The target was vertebrate leucine rich repeat containing 56.

Target sequence: QALTGQENLQEVSTLEMCVDTRESSLGNFGAHLPGLLHLKLNNSTISCIRDLGGSLRHLQVLWMCRCSLVDLHGLSSLPSLRELYIAYNGAHELGPLSLLEELEVLDLEGNGVEDMAQVHALALCPHLACLTLEGNPVCSRASPNAPQPQDPSYEYRRAVLDLLPQLSVLDDRPANERHALPAAATTGTDWLLVRDAI

Starting minibinder sequence: FNLLYLVLEGKFYPEQRDSIIEQVKELLSEFNGPLEVVDVPIEDEGEILDMRILFFNPDNDDDFDYEKKLEEVESYRKKR

Backbone model:
């Protein structure tokens, strides 16, 4: 506990870092940044939310795309989050997200979500309006135990929208469009572009 | 931890620059590497001067292209 109150960067509202926390966490770095609302950690190596410490209670937007993030436990220390961008990680258990009562935008593109039961946990986020689940195994099958030949009546988009009636947007399309687009229209050609733009 | 780069952004006056840099170095005191600092001034039309400062480790692995990162930081106007 080296610094309290005298090294305060009160005017900093946005921070971007690329770090590797495999050998040690970021500690209590957020205590130095009491005005921080937006944190971007894209392309870092941070496998667990707990590595961010507990001093980010006012944080509203978190970007952790491509961070090798797997373990979402620790999100209770980020109660003010409104937007969470964790595309291209290894997240597969979404229960911790149910603690984010203010969450409005969630990007889980390209993760390891393989069970609609995990998606159903998001029903506990009452303000969640925008969700991206494209690129997860759940898009092709409802669970890892789904009957073997793939059920031809499984309609991923409709199933998610039925479980999460609070959504206004799923996979960058309005929730009132309940049918999948033809494959050519949804090739995902822009997902690499989104990752580079940060 | 290990650091490749850090970018901070906020509404600052130019005279605050050196103090901000010193405080960031204290925040990063457990980082054991050299840091280079580059100002990337951002200007909103006629209002408060936003300032963006890039800190990076010049001894980075070959995979980090600081010139590309600097170009990205200079173009961040649209992202939120």
């Amino acid at each position: 506990q080296a610094l309290t109150g005298q090294e305060n960067l009160q005017e900093v509202s946005t921070l971007e870092m690329c770090v590797d926390t495999r050998e040690s966490s970021l500690g209590n770095f957020g205590a130095h940044l009491p005005g921080l609302l937006h944190l971007k950690l894209n392309n870092s190596t941070i496998s667990c939310i707990r590595d961010l410490g507990g001093s980010l209670r006012h944080l509203q937007v978190l970007w952790m795309c491509r961070c090798s993030l797997v373990d979402l436990h620790g999100l209770s220390s980020l109660p003010s989050l409104r937007e969470l961008y964790i595309a291209y990680n290894g997240a597969h258990e979404l229960g911790p997200l149910s603690l984010l009562e203010e969450l409005e935008v969630l990007d889980l593109e390209g993760n390891g979500v393989e069970d609609m039961a995990q998606v159903h946990a998001l029903a506990l986020c009452p303000h969640l309006a925008c969700l991206t689940l494209e690129g997860n195994p759940v898009c092709s099958r409802a669970s890892p135990n789904a009957p073997q030949p793939q059920d031809p009546s499984y309609e991923y988009r409709r199933a998610v929208l039925d479980l999460l009636p609070q959504l206004s947007v799923l996979d960058d399309r309005p929730a009132n469009e309940r049918h999948a687009l033809p494959a050519a229209a949804t090739t995902g050609t822009d997902w690499l572009l989104v990752r580079d733009a940060i | 931890f290990n650091l490749l780069y850090l970018v901070l952004e906020g509404k600052f006056y130019p005279e605050q620059r050196d103090s901000i840099i010193e405080q960031v170095k204290e925040l990063l005191s457990e980082f054991n590497g050299p840091l280079e600092v580059v100002d990337v001034p951002i200007e909103d039309e006629g209002e408060i001067l936003d300032m963006r400062i890039l800190f990076f480790n010049p001894d980075n692995d070959d995979d980090f292209d600081y010139e590309k990162k600097l170009e990205e930081v200079e173009s961040y106007r649209k992202k939120r």

All structures and outcomes described here were computed predictions, not laboratory measurements.

The first mutant carried Q23S in helix 1 of the binder, where Gln23 had rested against target Glu7 and Leu9. The substitution is expected to make little difference, so the starting design remained the reference. Ser23 still touched Leu9 and hydrogen-bonded to target Asn8 and the Gly5 backbone, which may have offset the lost packing on Glu7.

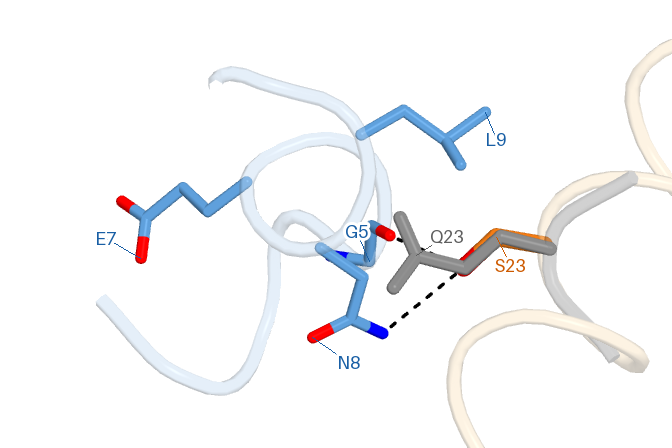
Q23S, with the old side chain in gray, the new one in orange, and target Gly5, Glu7, Asn8 and Leu9 in blue. In every panel, a dashed line is a polar contact in that particular model; the text follows the consensus of the predictions, so the two can differ.

The next mutant combined N2Q, L8N and E72Y. In binder strand 1, Asn2 had paired its backbone with target Asp20 and Leu8 had contacted target Val12, while Glu72 in helix 2 had no stable partner. This set is expected to hurt badly. The binder could not be placed reliably, leaving its new contacts unknown. A polar asparagine facing the nonpolar Val12 was one plausible cause, but was not tested alone.

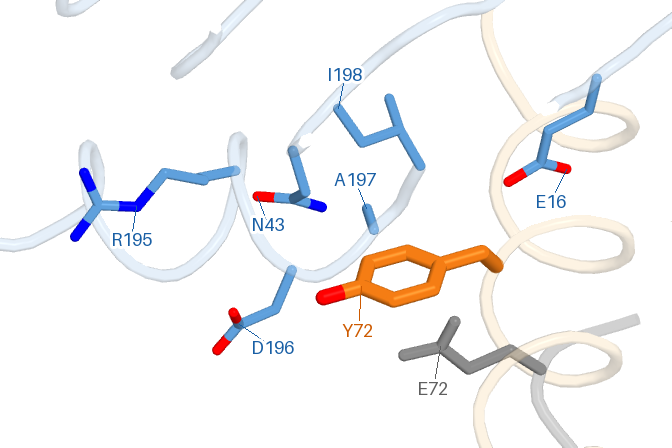
E72Y, with the mutant overlaid on the reference pose, near target Glu16, Asn43 and Arg195 to Ile198.

L4I, E9F and I20V were made together. Binder Leu4 had met target Cys18 through both backbone and side chain, Glu9 had formed backbone hydrogen bonds with target Ser13 and Thr14, and Ile20 had grazed target Leu9. The combination is expected to help, and it became the reference. In a shifted pose, Ile4 kept the Cys18 contacts, Phe9 only brushed target Thr14 and Glu16, and Val20 lay against target Asn8. Binder Phe1 also reached target Met17 and Phe29, and Gln23 bonded to the target's Gly5 backbone. The gain may have come from this resettling as a whole.

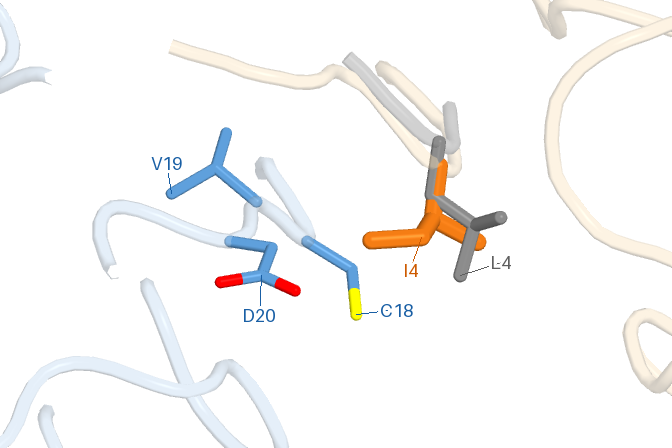
L4I, with the earlier binder overlaid on the new pose, beside target Cys18, Val19 and Asp20.

Q23E altered the binder glutamine that now touched target Gly5, Asn8 and Leu9. This single substitution is expected to help, and it was carried into the new reference. Glu23 packed against target Gln6, Asn8 and Leu9 and hydrogen-bonded to the backbone of Glu7, Asn8 and Leu9, as well as to the Asn8 side chain. Binder Leu27 also gained contact with Leu9. Backbone NH groups at the start of a helix lack partners within it, so the carboxylate probably capped this short target helix better than neutral glutamine or serine could.

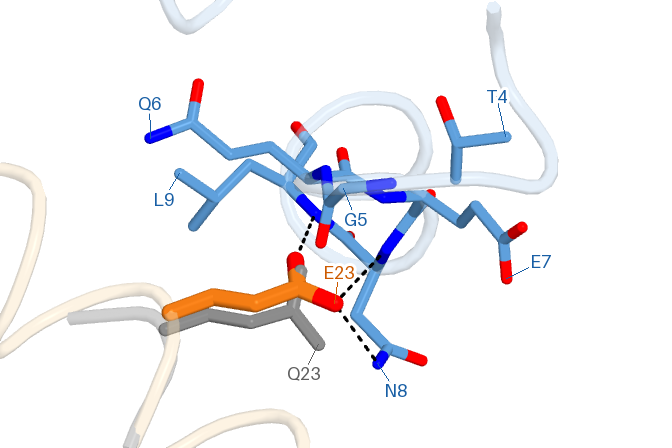
Q23E beside the target segment from Thr4 to Leu9.

L6M, V7S and F9E all fell in binder strand 1. Leu6 had packed against target Leu15 and Met17, Val7 against target Glu16, and Phe9 against target Thr14. Together they are expected to hurt severely. Met6 added target Phe29 to its contacts and Glu9 still touched Thr14, but Ser7 kept only its backbone bond to Glu16. Hydrogen bonds from binder Tyr76 to Glu16 and from binder Glu23 to the target's Glu7 backbone disappeared. Serine favors strands less than valine does and may have loosened this one, though its share was not isolated.

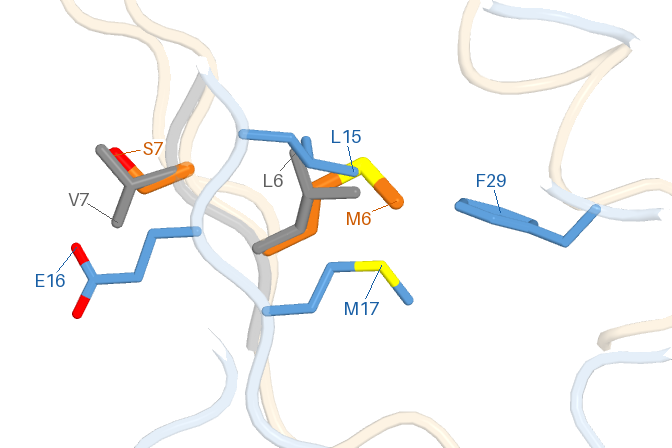
L6M and V7S with target Leu15, Glu16, Met17 and Phe29.

Another mutant joined F9E with I4V and G33I. Binder Phe9 had contacted target Thr14, Ile4 had paired with target Cys18, and the loop residue Gly33 had no lasting target contact. These substitutions are expected to help, and the mutant replaced the reference. Glu9 restored backbone pairing with target Ser13 and Thr14, Val4 held Cys18, and Ile33 stayed off the interface. Binder Leu3 gained target Met17 and Val19, Phe1 traded Met17 for target Thr21, and Glu23 lost its bond to the target's Glu7 backbone. Longer strand pairing may explain the benefit, although F9E had not restored it in the preceding mutant.

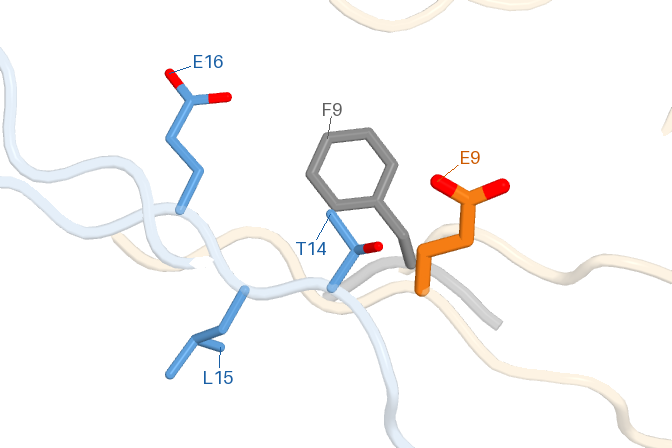
F9E alongside target Thr14, Leu15 and Glu16.

F1Y, E9S and E30D followed. Binder Phe1 had sat among target Val19, Thr21, Ser25, Leu26 and Phe29, Glu9 had lain against target Thr14, and Glu30 had skimmed target Gln1 and His32. The trio is expected to hurt greatly. Tyr1 packed only against Val19 and Leu26, Ser9 kept just the backbone pairing, and Asp30 made no persistent contact. Binder Leu27 and Leu28 also lost Phe29. The added hydroxyl may have fitted poorly in the largely nonpolar site, but the other substitutions could have contributed.

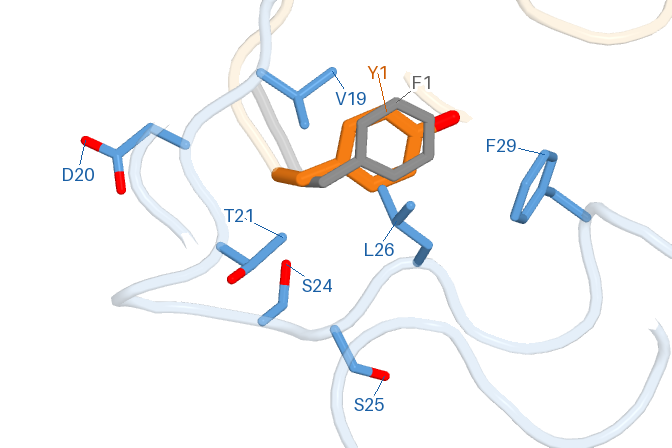
F1Y among target Val19, Thr21, Ser24, Ser25, Leu26 and Phe29.

V4T, L6R and L8W replaced binder side chains that had covered target Cys18, the Leu15 and Met17 pair, and Val12, respectively. They are expected to hurt by a wide margin. No dependable binding arrangement emerged, so contacts could not explain the result. A charged arginine on a hydrophobic patch and a bulky tryptophan in a leucine's space were both likely liabilities.

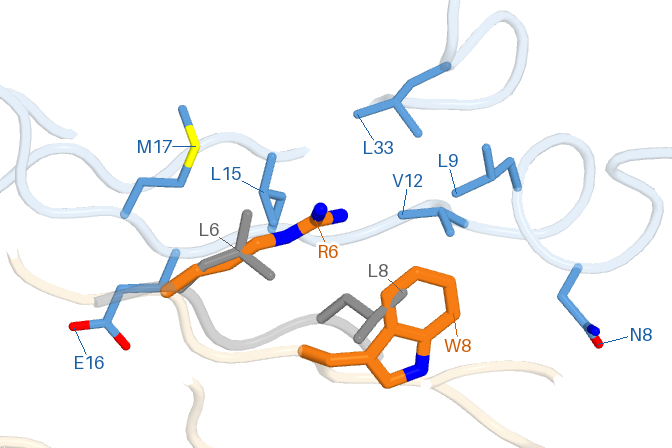
L8W and L6R near target Leu9, Val12, Leu15, Met17 and Leu33.

F1M changed only the binder ring that lay among target Val19, Thr21, Ser25, Leu26 and Phe29. Methionine here is expected to hurt. It kept the backbone hydrogen bond to target Ser24 but packed against just Leu26 and Phe29, and binder Tyr76 lost its bond to target Glu16. A slender, flexible chain apparently filled the site less well than a flat ring.

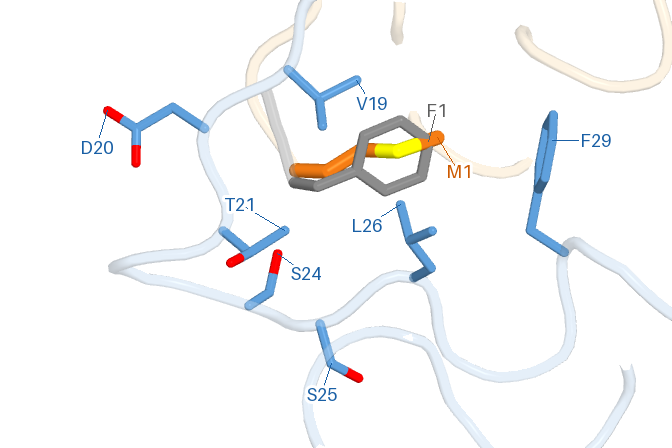
F1M with target Val19 to Thr21, Ser24 to Leu26, and Phe29.

F1I placed a branched side chain at the same site, again replacing binder Phe1. The change is expected to hurt sharply. Ile1 retained the bond to target Ser24 but packed only against Val19 and Leu26. Binder Leu28 and Phe31 lost target Phe29, and binder Ser19 lost its bond to target Asn8. Taken with F1M, this suggested that the site needed the shape of phenylalanine as well as its hydrophobicity.

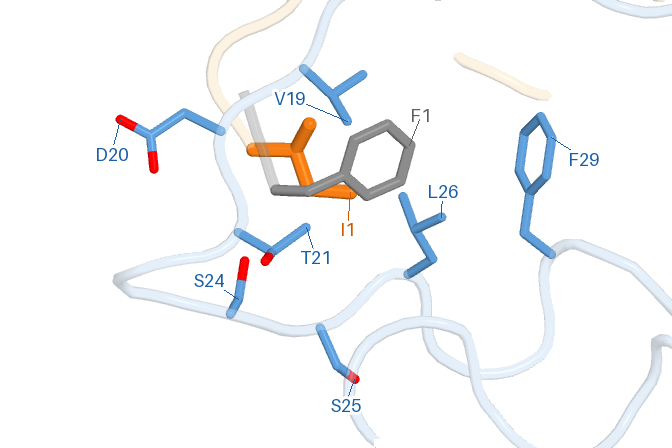
F1I near target Val19, Thr21, Ser24, Leu26 and Phe29.

R52I lay in binder strand 3, where Arg52 had made no sustained contact with the target. It is expected to be roughly neutral, and the reference was unchanged. Ile52 did not engage the target either, which probably explained the indifference.

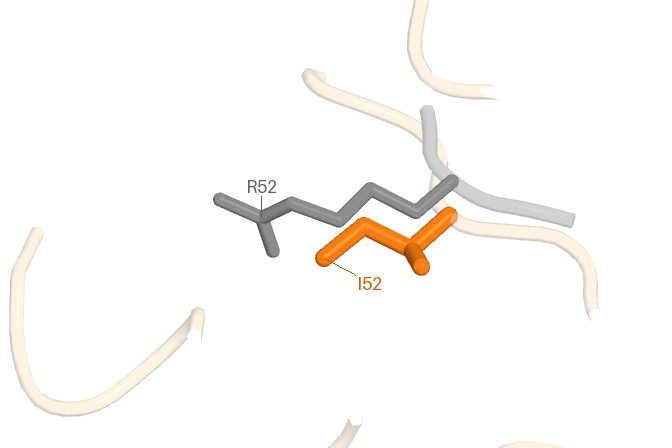
R52I, with no target residue near enough to be drawn.

V20L, E23D and L28K altered binder helix 1. Val20 had touched target Asn8, Glu23 had capped the target helix at Asn8 and Leu9, and Leu28 had leaned on target Phe29. The mutant's substitutions are expected to hurt heavily. Leu20 still met Asn8, but the shorter Asp23 lost the Leu9 backbone bond, and Lys28 left Phe29. Binder Phe1 and Leu3 also shed contacts. Weaker capping and a charge in place of hydrophobic packing were both possible causes.

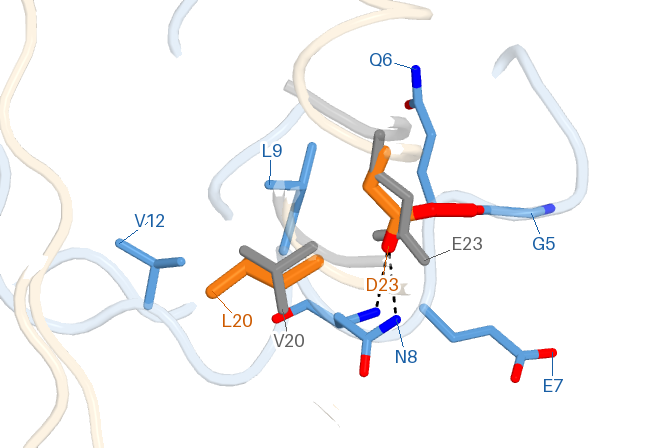
E23D and V20L beside target Gly5 to Leu9 and Val12.

Y5R, K11S and L27W were then combined. Binder Tyr5 had hydrogen-bonded to target Glu16 and packed against it and Cys18, Lys11 had made glancing contact with target Glu11, and Leu27 had sat among target Leu9, Phe29 and His32. This grouping is expected to hurt severely. Arg5 held Cys18 but did not engage Glu16 despite its opposite charge, and Ser11 remained marginal. Trp27 exchanged Leu9 for target Leu33, while binder Phe1 and Leu28 lost Phe29. The large indole may have disturbed the packing around Phe29, compounding the loss of the tyrosine.

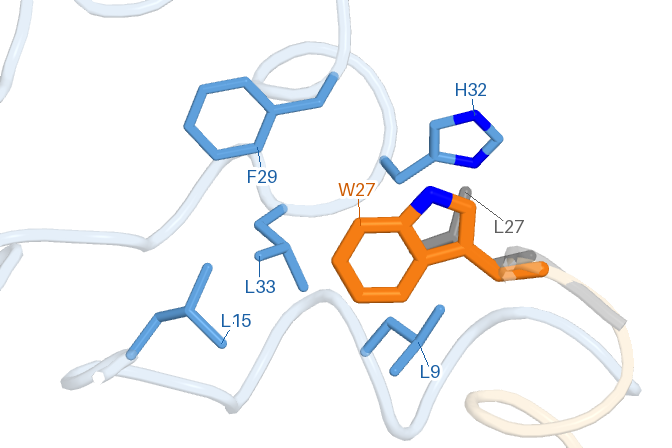
L27W among target Leu9, Leu15, Phe29, His32 and Leu33.

A further mutant carried N2K, V7S and K69F. Binder Asn2 had paired with target Asp20, Val7 had paired with and packed against target Glu16, and Lys69 had formed a salt bridge to that glutamate. These changes are expected to hurt. Lys2 and Ser7 preserved the backbone bonds, but Ser7 lost the packing and Phe69 found no steady partner. Reduced support for Glu16 was the likely cost, although the substitutions could not be separated.

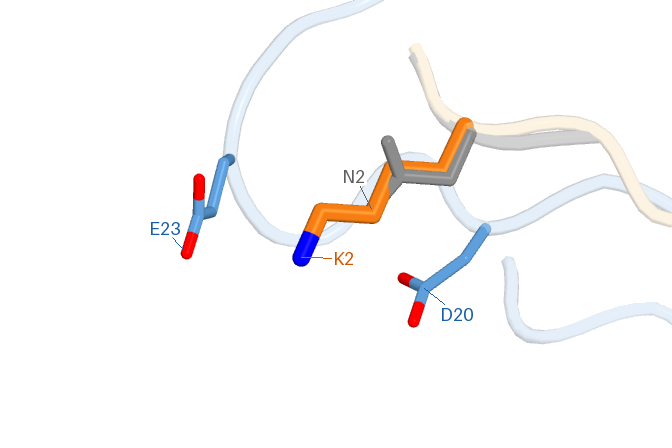
N2K near target Asp20 and Glu23.

L8F, F12Y and E23D were tested together. Binder Leu8 had contacted target Val12, Phe12 had touched target Asn8 and Glu11, and Glu23 had bonded to the target backbone at Asn8 and Leu9. The set is expected neither to help nor to hurt appreciably, and it was not retained. Phe8 stayed on Val12, Tyr12 bonded to the Asn8 backbone, and Asp23 again lost the Leu9 backbone bond. New bonds to Asn8, including one from the backbone of binder Ser19, may have compensated. Aspartate was thus tolerable in this setting, suggesting that it did not alone cause the earlier large loss.

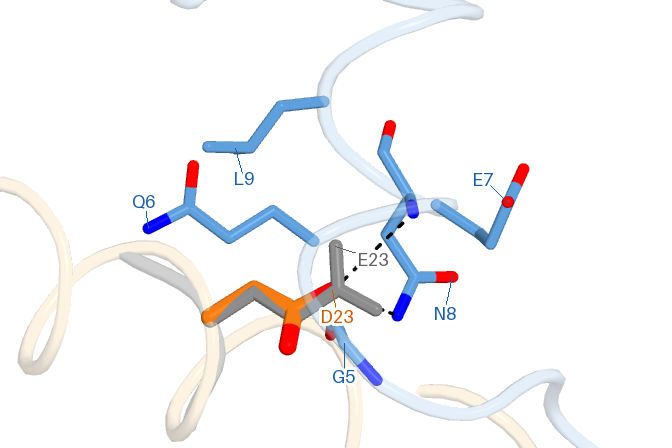
E23D beside target Gly5, Gln6, Glu7, Asn8 and Leu9.

The best design was the reference established by I4V, F9E and G33I. It differed from the start by L4V, I20V, Q23E and G33I, which together are expected to help greatly, and its interface was modelled with confidence.

Final binder sequence: FNLVYLVLEGKFYPEQRDSVIEEVKELLSEFNIPLEVVDVPIEDEGEILDMRILFFNPDNDDDFDYEKKLEEVESYRKKR

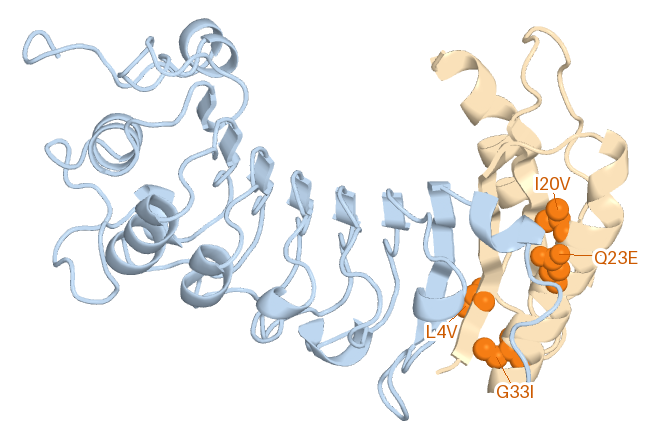
The final complex, with the target in pale blue, the binder in pale orange, and side chains that differ from the start as orange spheres.

Overall, the predictions favored a binder strand, positions 2 to 9, whose backbone paired with the target strand from Ser13 to Asp20. They favored nonpolar side chains along it: Leu3 on target Met17 and Val19, Val4 on Cys18, Leu6 on Leu15 and Met17, and leucine or perhaps phenylalanine at position 8 on Val12. The clearest preferences, supported by single substitutions, were phenylalanine at binder position 1, among target Val19, Leu26 and Phe29, and glutamate at position 23 to cap the target helix at Asn8 and Leu9. Combined substitutions pointed less firmly to keeping binder Tyr5, Val7 and a positive Lys69 around target Glu16, and leucines at binder positions 27 and 28 against target Phe29. The predictions disfavored methionine or isoleucine at position 1. Within combinations, they also disfavored tyrosine there, serine at position 7, tryptophan at 27, and polar or charged residues at 6, 8 or 28.